Side-chain replacements in a nanobody against a Listeria chagasin domain protein

The surface in question is a stretch of beta strand, the loops beside it and a short helical turn on a proteinase inhibitor I42 chagasin domain-containing protein from Listeria. It offers a mixture of aromatic, aliphatic and charged side chains, and the binder is a 118-residue nanobody. All structures and binding outcomes here are predicted, and none has been measured.

Target sequence: MSSKTVNNISVNPIKDNFFLQTDQGVTISFSNREKFNIDPKLRVEKYNSNTKKWVPVKGLIDDESGLIAGGNEKTTYYFKYWFSGIGTYRIYFEFWNSSTRKKASSLTTSTFFIK

Starting nanobody: EVQLVESGGGLVQAGGSLRLSCAASGSFFLSNQLRWYRQAPGKQRELVASISDDDDTNYVDSVKGRFTISRDNAENTLYLQMNSLKPEDTAVYYCWDRGYGRPGSGYWGQGTQVTVSS

Numbering runs sequentially along each chain and follows no antibody scheme. Each candidate is made from the parent, meaning the best design so far, and every replacement is in the binder.

The first candidate changes Arg98 to His and Ser105 to Tyr, both in CDR3. The starting nanobody cannot be placed reliably on the target, so its residues have no known partners. This variant is predicted to lose affinity. Its placement is also uncertain, so the loss cannot be traced to either the reduced charge or the added ring.

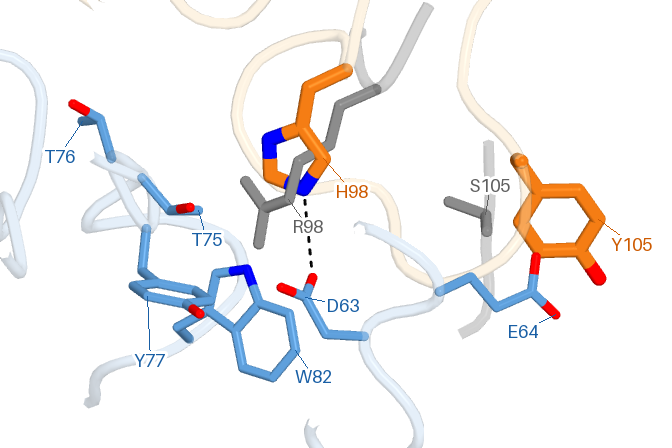
Arg98 to His and Ser105 to Tyr, with old side chains in gray, new ones in orange and target residues, including Asp63, Glu64 and Trp82, in blue. Only one of the repeated predictions is pictured each time, with dashes for its possible hydrogen bonds; the text goes by what most predictions agree on, which may be fewer bonds.

The next candidate takes Ser31 to Met in CDR1 and Ser50 to Trp in CDR2. If these are applied, binding is expected to go down. Both put hydrophobic bulk where a small hydroxyl was, but no dependable complex emerges to show whether that matters.

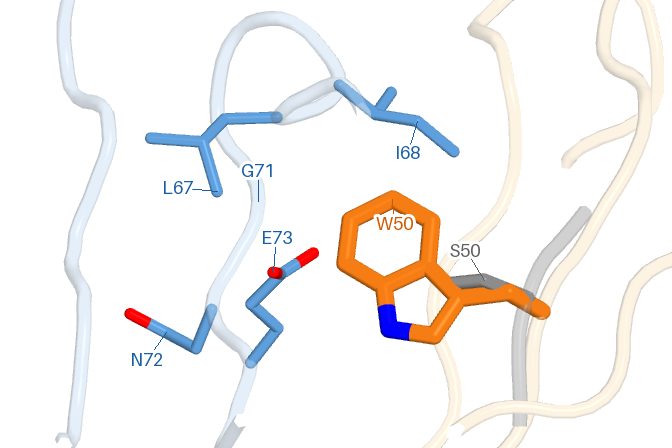
Ser50 to Trp, with target residues Leu67, Ile68 and Glu73.

Another pairs Asn58 to Asp in CDR2 with Arg98 to Leu in CDR3. Carrying these, the nanobody is probably a weaker binder than the parent, going by the prediction. Both make it more negative, though without a settled pose an electrostatic explanation is only a guess.

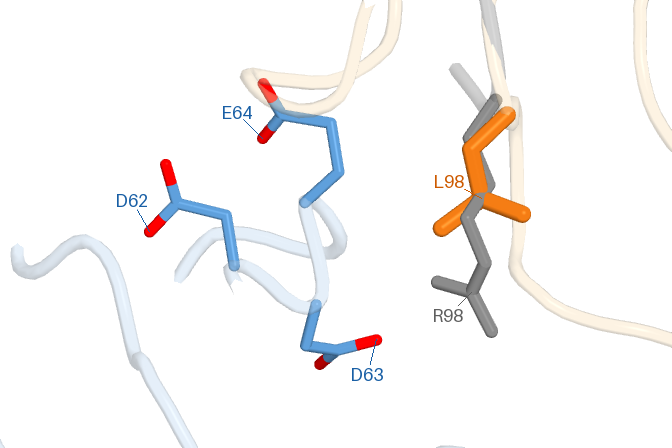
Arg98 to Leu, with the old binder laid onto the new pose beside target Asp62, Asp63 and Glu64.

Ser50 to Asp comes alone, putting a carboxylate in CDR2. Assessed computationally, it underperforms the parent. There are no trustworthy contacts, but since the candidate with Trp here also fell behind, the position may prefer something small and neutral.

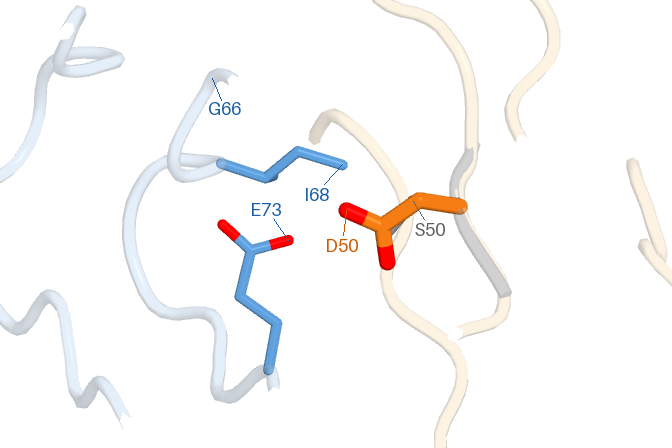
Ser50 to Asp, with target Gly66, Ile68 and Glu73.

Staying in CDR2, a candidate combines Ser52 to Lys with Tyr59 to Ile. Once these are in the sequence, predicted affinity is lower. The binding mode remains unresolved, and the effect of the long cation cannot be separated from that of the missing ring.

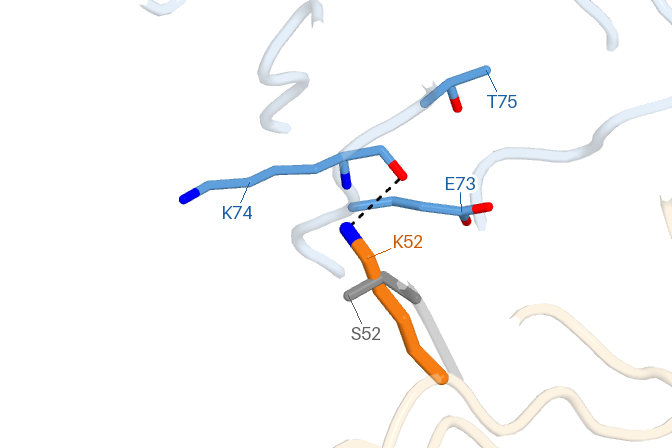
Ser52 to Lys, with target Glu73, Lys74 and Thr75.

In CDR3, Tyr100 to Trp is tried with Gly104 to Asp. Relative to the parent, the pair seems to leave modelled complex formation about the same. A larger ring and a less flexible backbone still give no defined interface, and the parent stays.

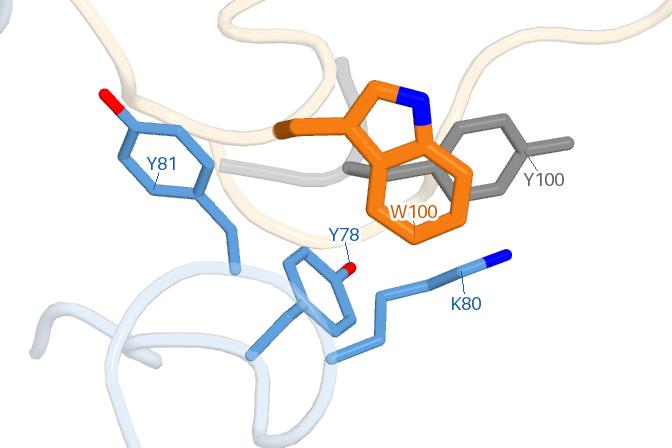
Tyr100 to Trp, with target Tyr78, Lys80 and Tyr81.

Tyr59 to Leu swaps a CDR2 aromatic for an aliphatic side chain. This variant is predicted to keep roughly the parent's affinity and is not adopted. The ring apparently adds little that leucine cannot supply in this background, where the pose is still uncertain.

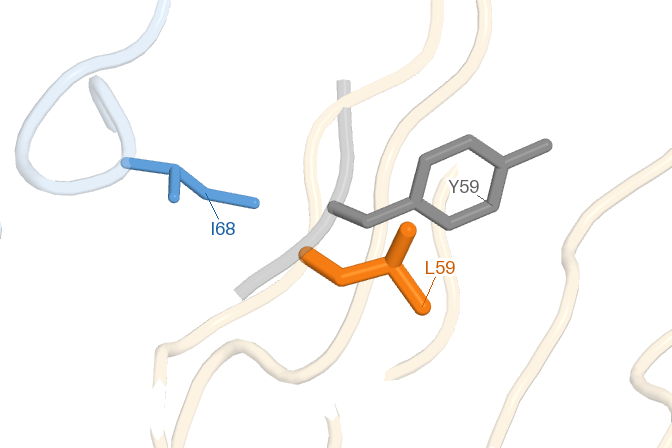
Tyr59 to Leu, with target Ile68.

Next come Arg35 to Met in CDR1 and Asn58 to Lys in CDR2. With both applied, computed binding goes down. In effect a positive charge moves from one CDR to another, but there is no reliable structure to explain the result.

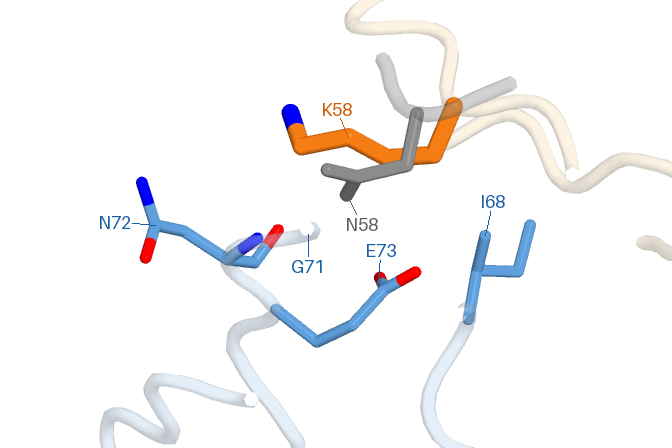
Asn58 to Lys, with target Ile68, Gly71, Asn72 and Glu73.

Still working from the starting sequence, a candidate changes Arg35 to Asn in CDR1 and Tyr100 to Ser in CDR3. Carrying these, it is predicted to be a far stronger binder, and it becomes the parent. A defined pose appears, with Asn35 grazing target Ser65 and Gly66, and Ser100 lightly meeting target Tyr78 and Tyr81. Such faint contacts hardly explain so large a gain. Smaller side chains may let the surrounding surface settle onto the target, but neither replacement can be credited alone.

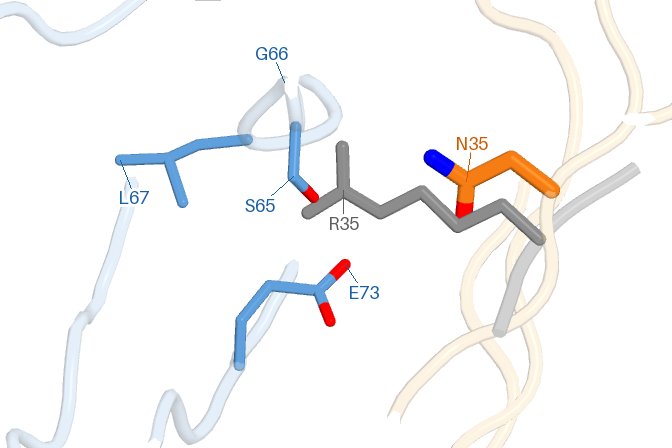
Arg35 to Asn, with target Ser65, Gly66, Leu67 and Glu73.

On this parent, Asn32 to Ile in CDR1 is combined with Tyr59 to Asn in CDR2. Asn32 just reaches target Tyr78, while Tyr59 brushes target Ile68 and Ala69. As modelled, the candidate underperforms the parent. Ile32 has no persistent partner, and Asn59 keeps the same light contacts as before. Losing a polar group near Tyr78 or hydrophobic bulk near Ile68 could be responsible.

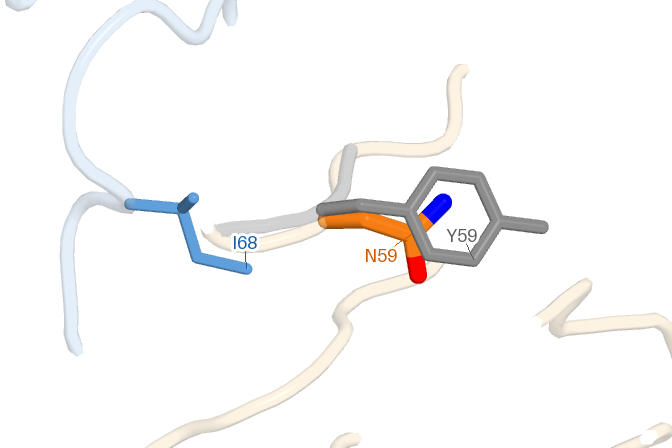
Tyr59 to Asn, with target Ile68.

Arg102 to Ala shortens a CDR3 residue that rests against Tyr81 in the target's helical turn. Once it is in the sequence, predicted affinity is higher, and this becomes the parent. Ala102 still sits against Tyr81. A methyl group appears sufficient for that contact, and it may spare the cost of immobilizing and partly desolvating a long, charged chain.

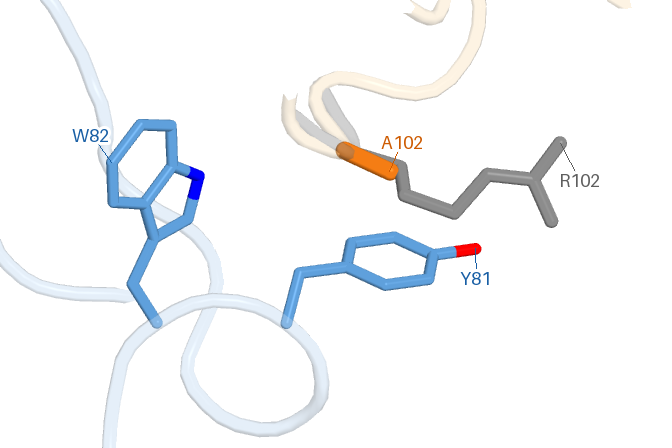
Arg102 to Ala, with target Tyr81 and Trp82.

Asp54 to Glu lengthens a CDR2 acid that only skims target Lys74. Relative to the parent, it seems to leave predicted complex formation essentially unaffected, and it is not kept. Glu54 makes no lasting contact, let alone a salt bridge, which suggests a peripheral position where extra reach buys nothing.

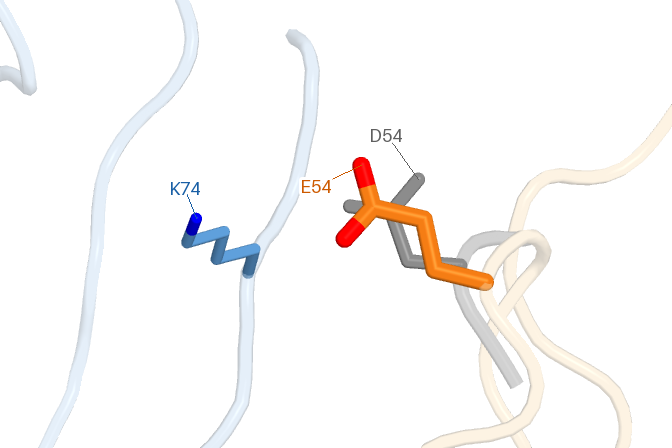
Asp54 to Glu, with target Lys74.

Pro103 to Tyr alters a CDR3 residue nestled against target Ile61 and Trp82. The variant is expected to lose affinity. Tyr103 lies against target Lys58 and Ile61, giving up Trp82. Binder Tyr37 and Trp108 gain hydrogen bonds to target Glu64, the former through that residue's backbone, while the backbone of binder Gly104 loses its bond to Glu64. The new bonds apparently do not make up for proline's fit against the tryptophan, or for the shape it gives the loop.

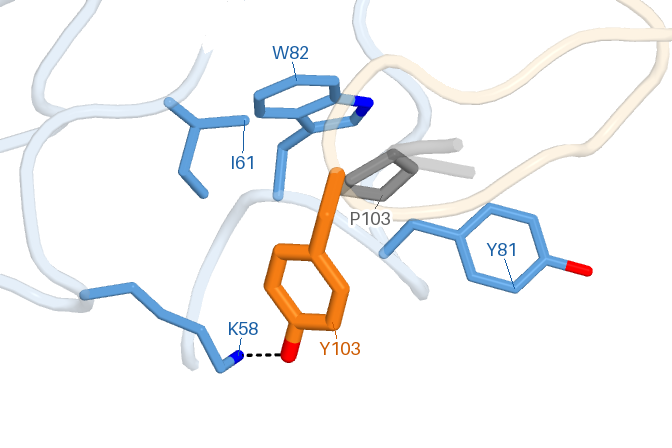
Pro103 to Tyr, with target Lys58, Ile61, Tyr81 and Trp82.

Arg98 to Lys keeps the charge of a CDR3 residue that forms a salt bridge with target Asp63. If it is applied, binding is predicted to go down. Lys98 retains the bridge and adds a hydrogen bond to target Ser65, while the backbone bond from binder Gly104 to target Glu64 disappears. Charge alone seems insufficient here. Arginine's flat guanidinium, which donates hydrogen bonds in several directions, may suit the site better.

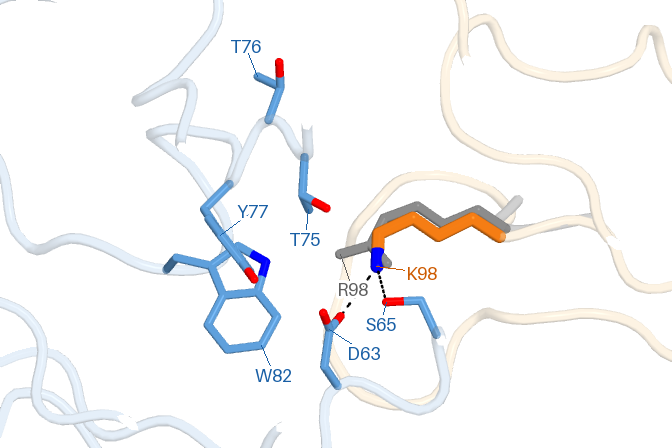
Arg98 to Lys, with target residues including Asp63, Ser65 and Thr76.

Asn35 to Arg restores the original CDR1 residue, together with Ser52 to Asn in CDR2. In the parent, Asn35 grazes target Ser65 and Gly66, and Ser52 has no regular partner. Carrying both, the nanobody is predicted to bind much like the parent, which stays. Arg35 forms a salt bridge with target Glu73, Asn52 hydrogen bonds to the same glutamate, and binder Gln33 bonds to the backbone of target Lys74. These polar contacts may only repay the cost of displacing water. Arg35 is evidently tolerated in this setting, so its removal need not be the whole explanation for the earlier large gain.

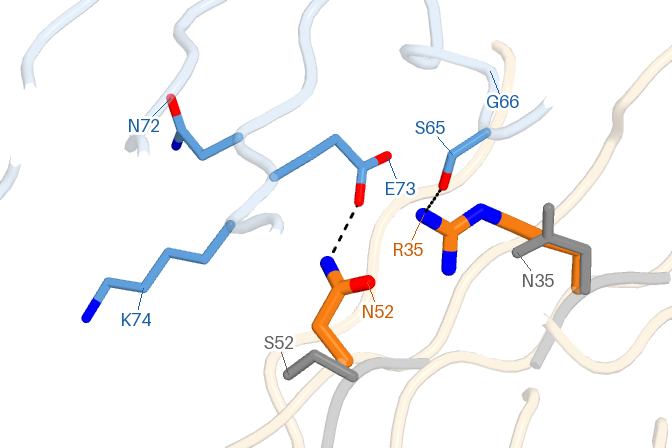
Asn35 to Arg and Ser52 to Asn, with target residues including Ser65, Glu73 and Lys74.

Asn35 to Arg is then paired with Asn32 to Asp, both in CDR1. The old residues lie lightly against the target, Asn35 at Ser65 and Gly66 and Asn32 at Tyr78. In the computed assessment, this candidate falls far below the parent. Yet Asp32 hydrogen bonds to Tyr78, and Arg35 presses on Ser65, bonds to the Gly66 backbone and bridges to target Glu73. Binder Gln33 gains bonds to target Thr75 and the Lys74 backbone, and binder Arg98 to the backbone of target Thr76, while binder Gly104 loses its bond to Glu64. The contacts do not explain the size of the drop, though crowding around the arginine is one possibility.

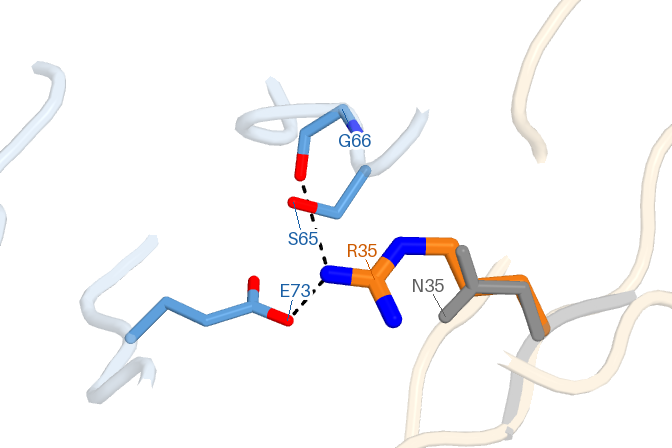
Asn35 to Arg, with target Ser65, Gly66 and Glu73.

Another candidate takes Asn35 to Leu, beside target Ser65 and Gly66, and Pro103 to Val, against target Ile61 and Trp82. With both in the sequence, predicted affinity is far lower. Leu35 keeps the faint contacts of the asparagine, but the nanobody shifts and Val103 lands on target Tyr81. Binder Ser100 no longer packs against that ring, binder Gln44 comes off target Arg101, and the binder's Leu47 backbone loses its bond to target Asn37. In exchange, binder Asn32 leans on target Thr76, and binder Gln33 and Tyr37 bond to target Thr75 and the Gly66 backbone, respectively. Losing proline plausibly unseats CDR3, although leucine may contribute.

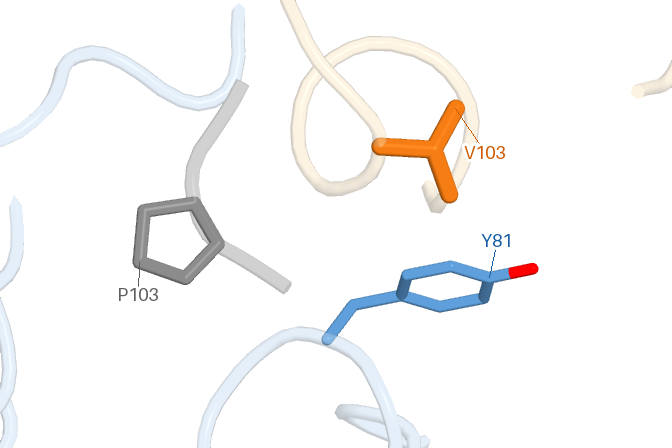
Pro103 to Val, with the old binder laid onto the new pose beside target Tyr81.

Asn32 to Asp is also tried with Ser52 to Asn. Asn32 makes only glancing contact with target Tyr78, and Ser52 has no consistent partner. Relative to the parent, the pair seems to favor complex formation in the prediction, and it is kept. Asp32 hydrogen bonds to Tyr78, while Asn52 finds no steady partner. Binder Arg98 trades its salt bridge with target Asp63 for a bond to the Thr76 backbone. Binder Gly104 again loses its bond to Glu64, so that bond looks dispensable. A carboxylate is a good acceptor for a tyrosine hydroxyl, but the same contact appeared in the much poorer candidate with Arg35, and neither replacement is tested alone.

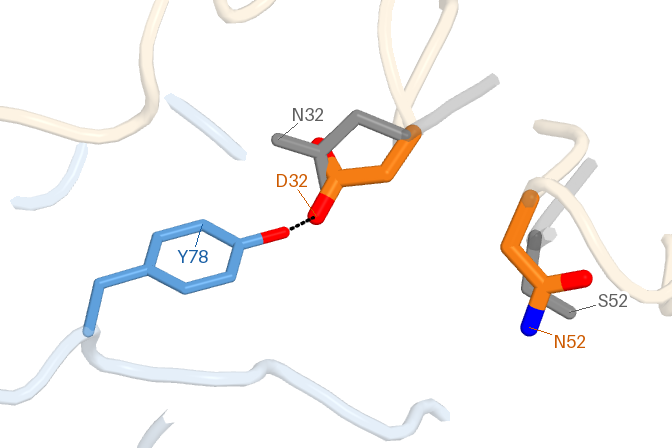
Asn32 to Asp and Ser52 to Asn, with target Tyr78.

That candidate is the best overall, with a confidently modelled interface and far better predicted binding than the start. It carries Asn32 to Asp, Arg35 to Asn, Ser52 to Asn, Tyr100 to Ser and Arg102 to Ala.

Final nanobody: EVQLVESGGGLVQAGGSLRLSCAASGSFFLSDQLNWYRQAPGKQRELVASINDDDDTNYVDSVKGRFTISRDNAENTLYLQMNSLKPEDTAVYYCWDRGSGAPGSGYWGQGTQVTVSS

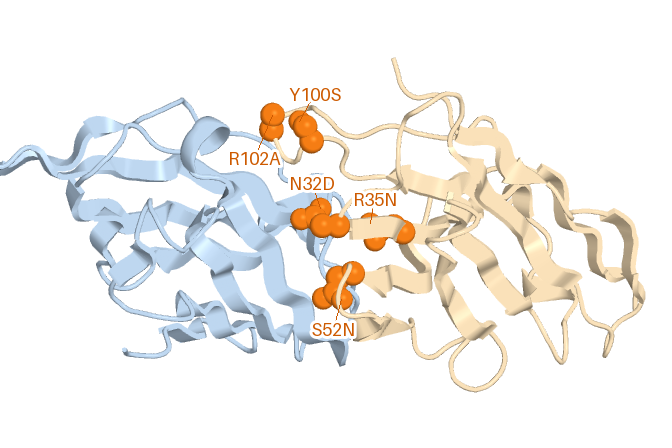
The whole final complex, with the target in pale blue, the binder in pale orange and side chains that differ from the start as orange spheres.

The predictions favor a compact CDR3 against the target's aromatic turn. Binder Ser100 and Ala102 rest on Tyr81, the Gly101 backbone bonds to Trp82, and Pro103 fits against Ile61 and Trp82. Arginine is preferred at binder position 98, and binder Trp96 covers target Glu64 and Ser65.

Elsewhere they favor short polar side chains. Binder Asp32, introduced along with Asn52, bonds to target Tyr78, and binder Asn35 to the Ser65 backbone. Binder Ser50 and Asn58 both bond to target Glu73, with Asn58 also contacting Ile68, Gly71 and the Asn72 backbone. The framework takes part too, though it is never varied: Tyr37 bonds to the target's Glu64 backbone, Gln44 engages target Ser99 and Arg101, and Leu47 lies on target Gly66 and Ile68 while its backbone bonds to Asn37.

The predictions argue against replacing Pro103 or Arg98, putting an acid at position 50, keeping a long cation at 102, or combining Arg35 with Asp32. Extra hydrogen bonds and salt bridges are a poor guide on this surface, where predicted binding seems to depend more on small side chains that fit well together.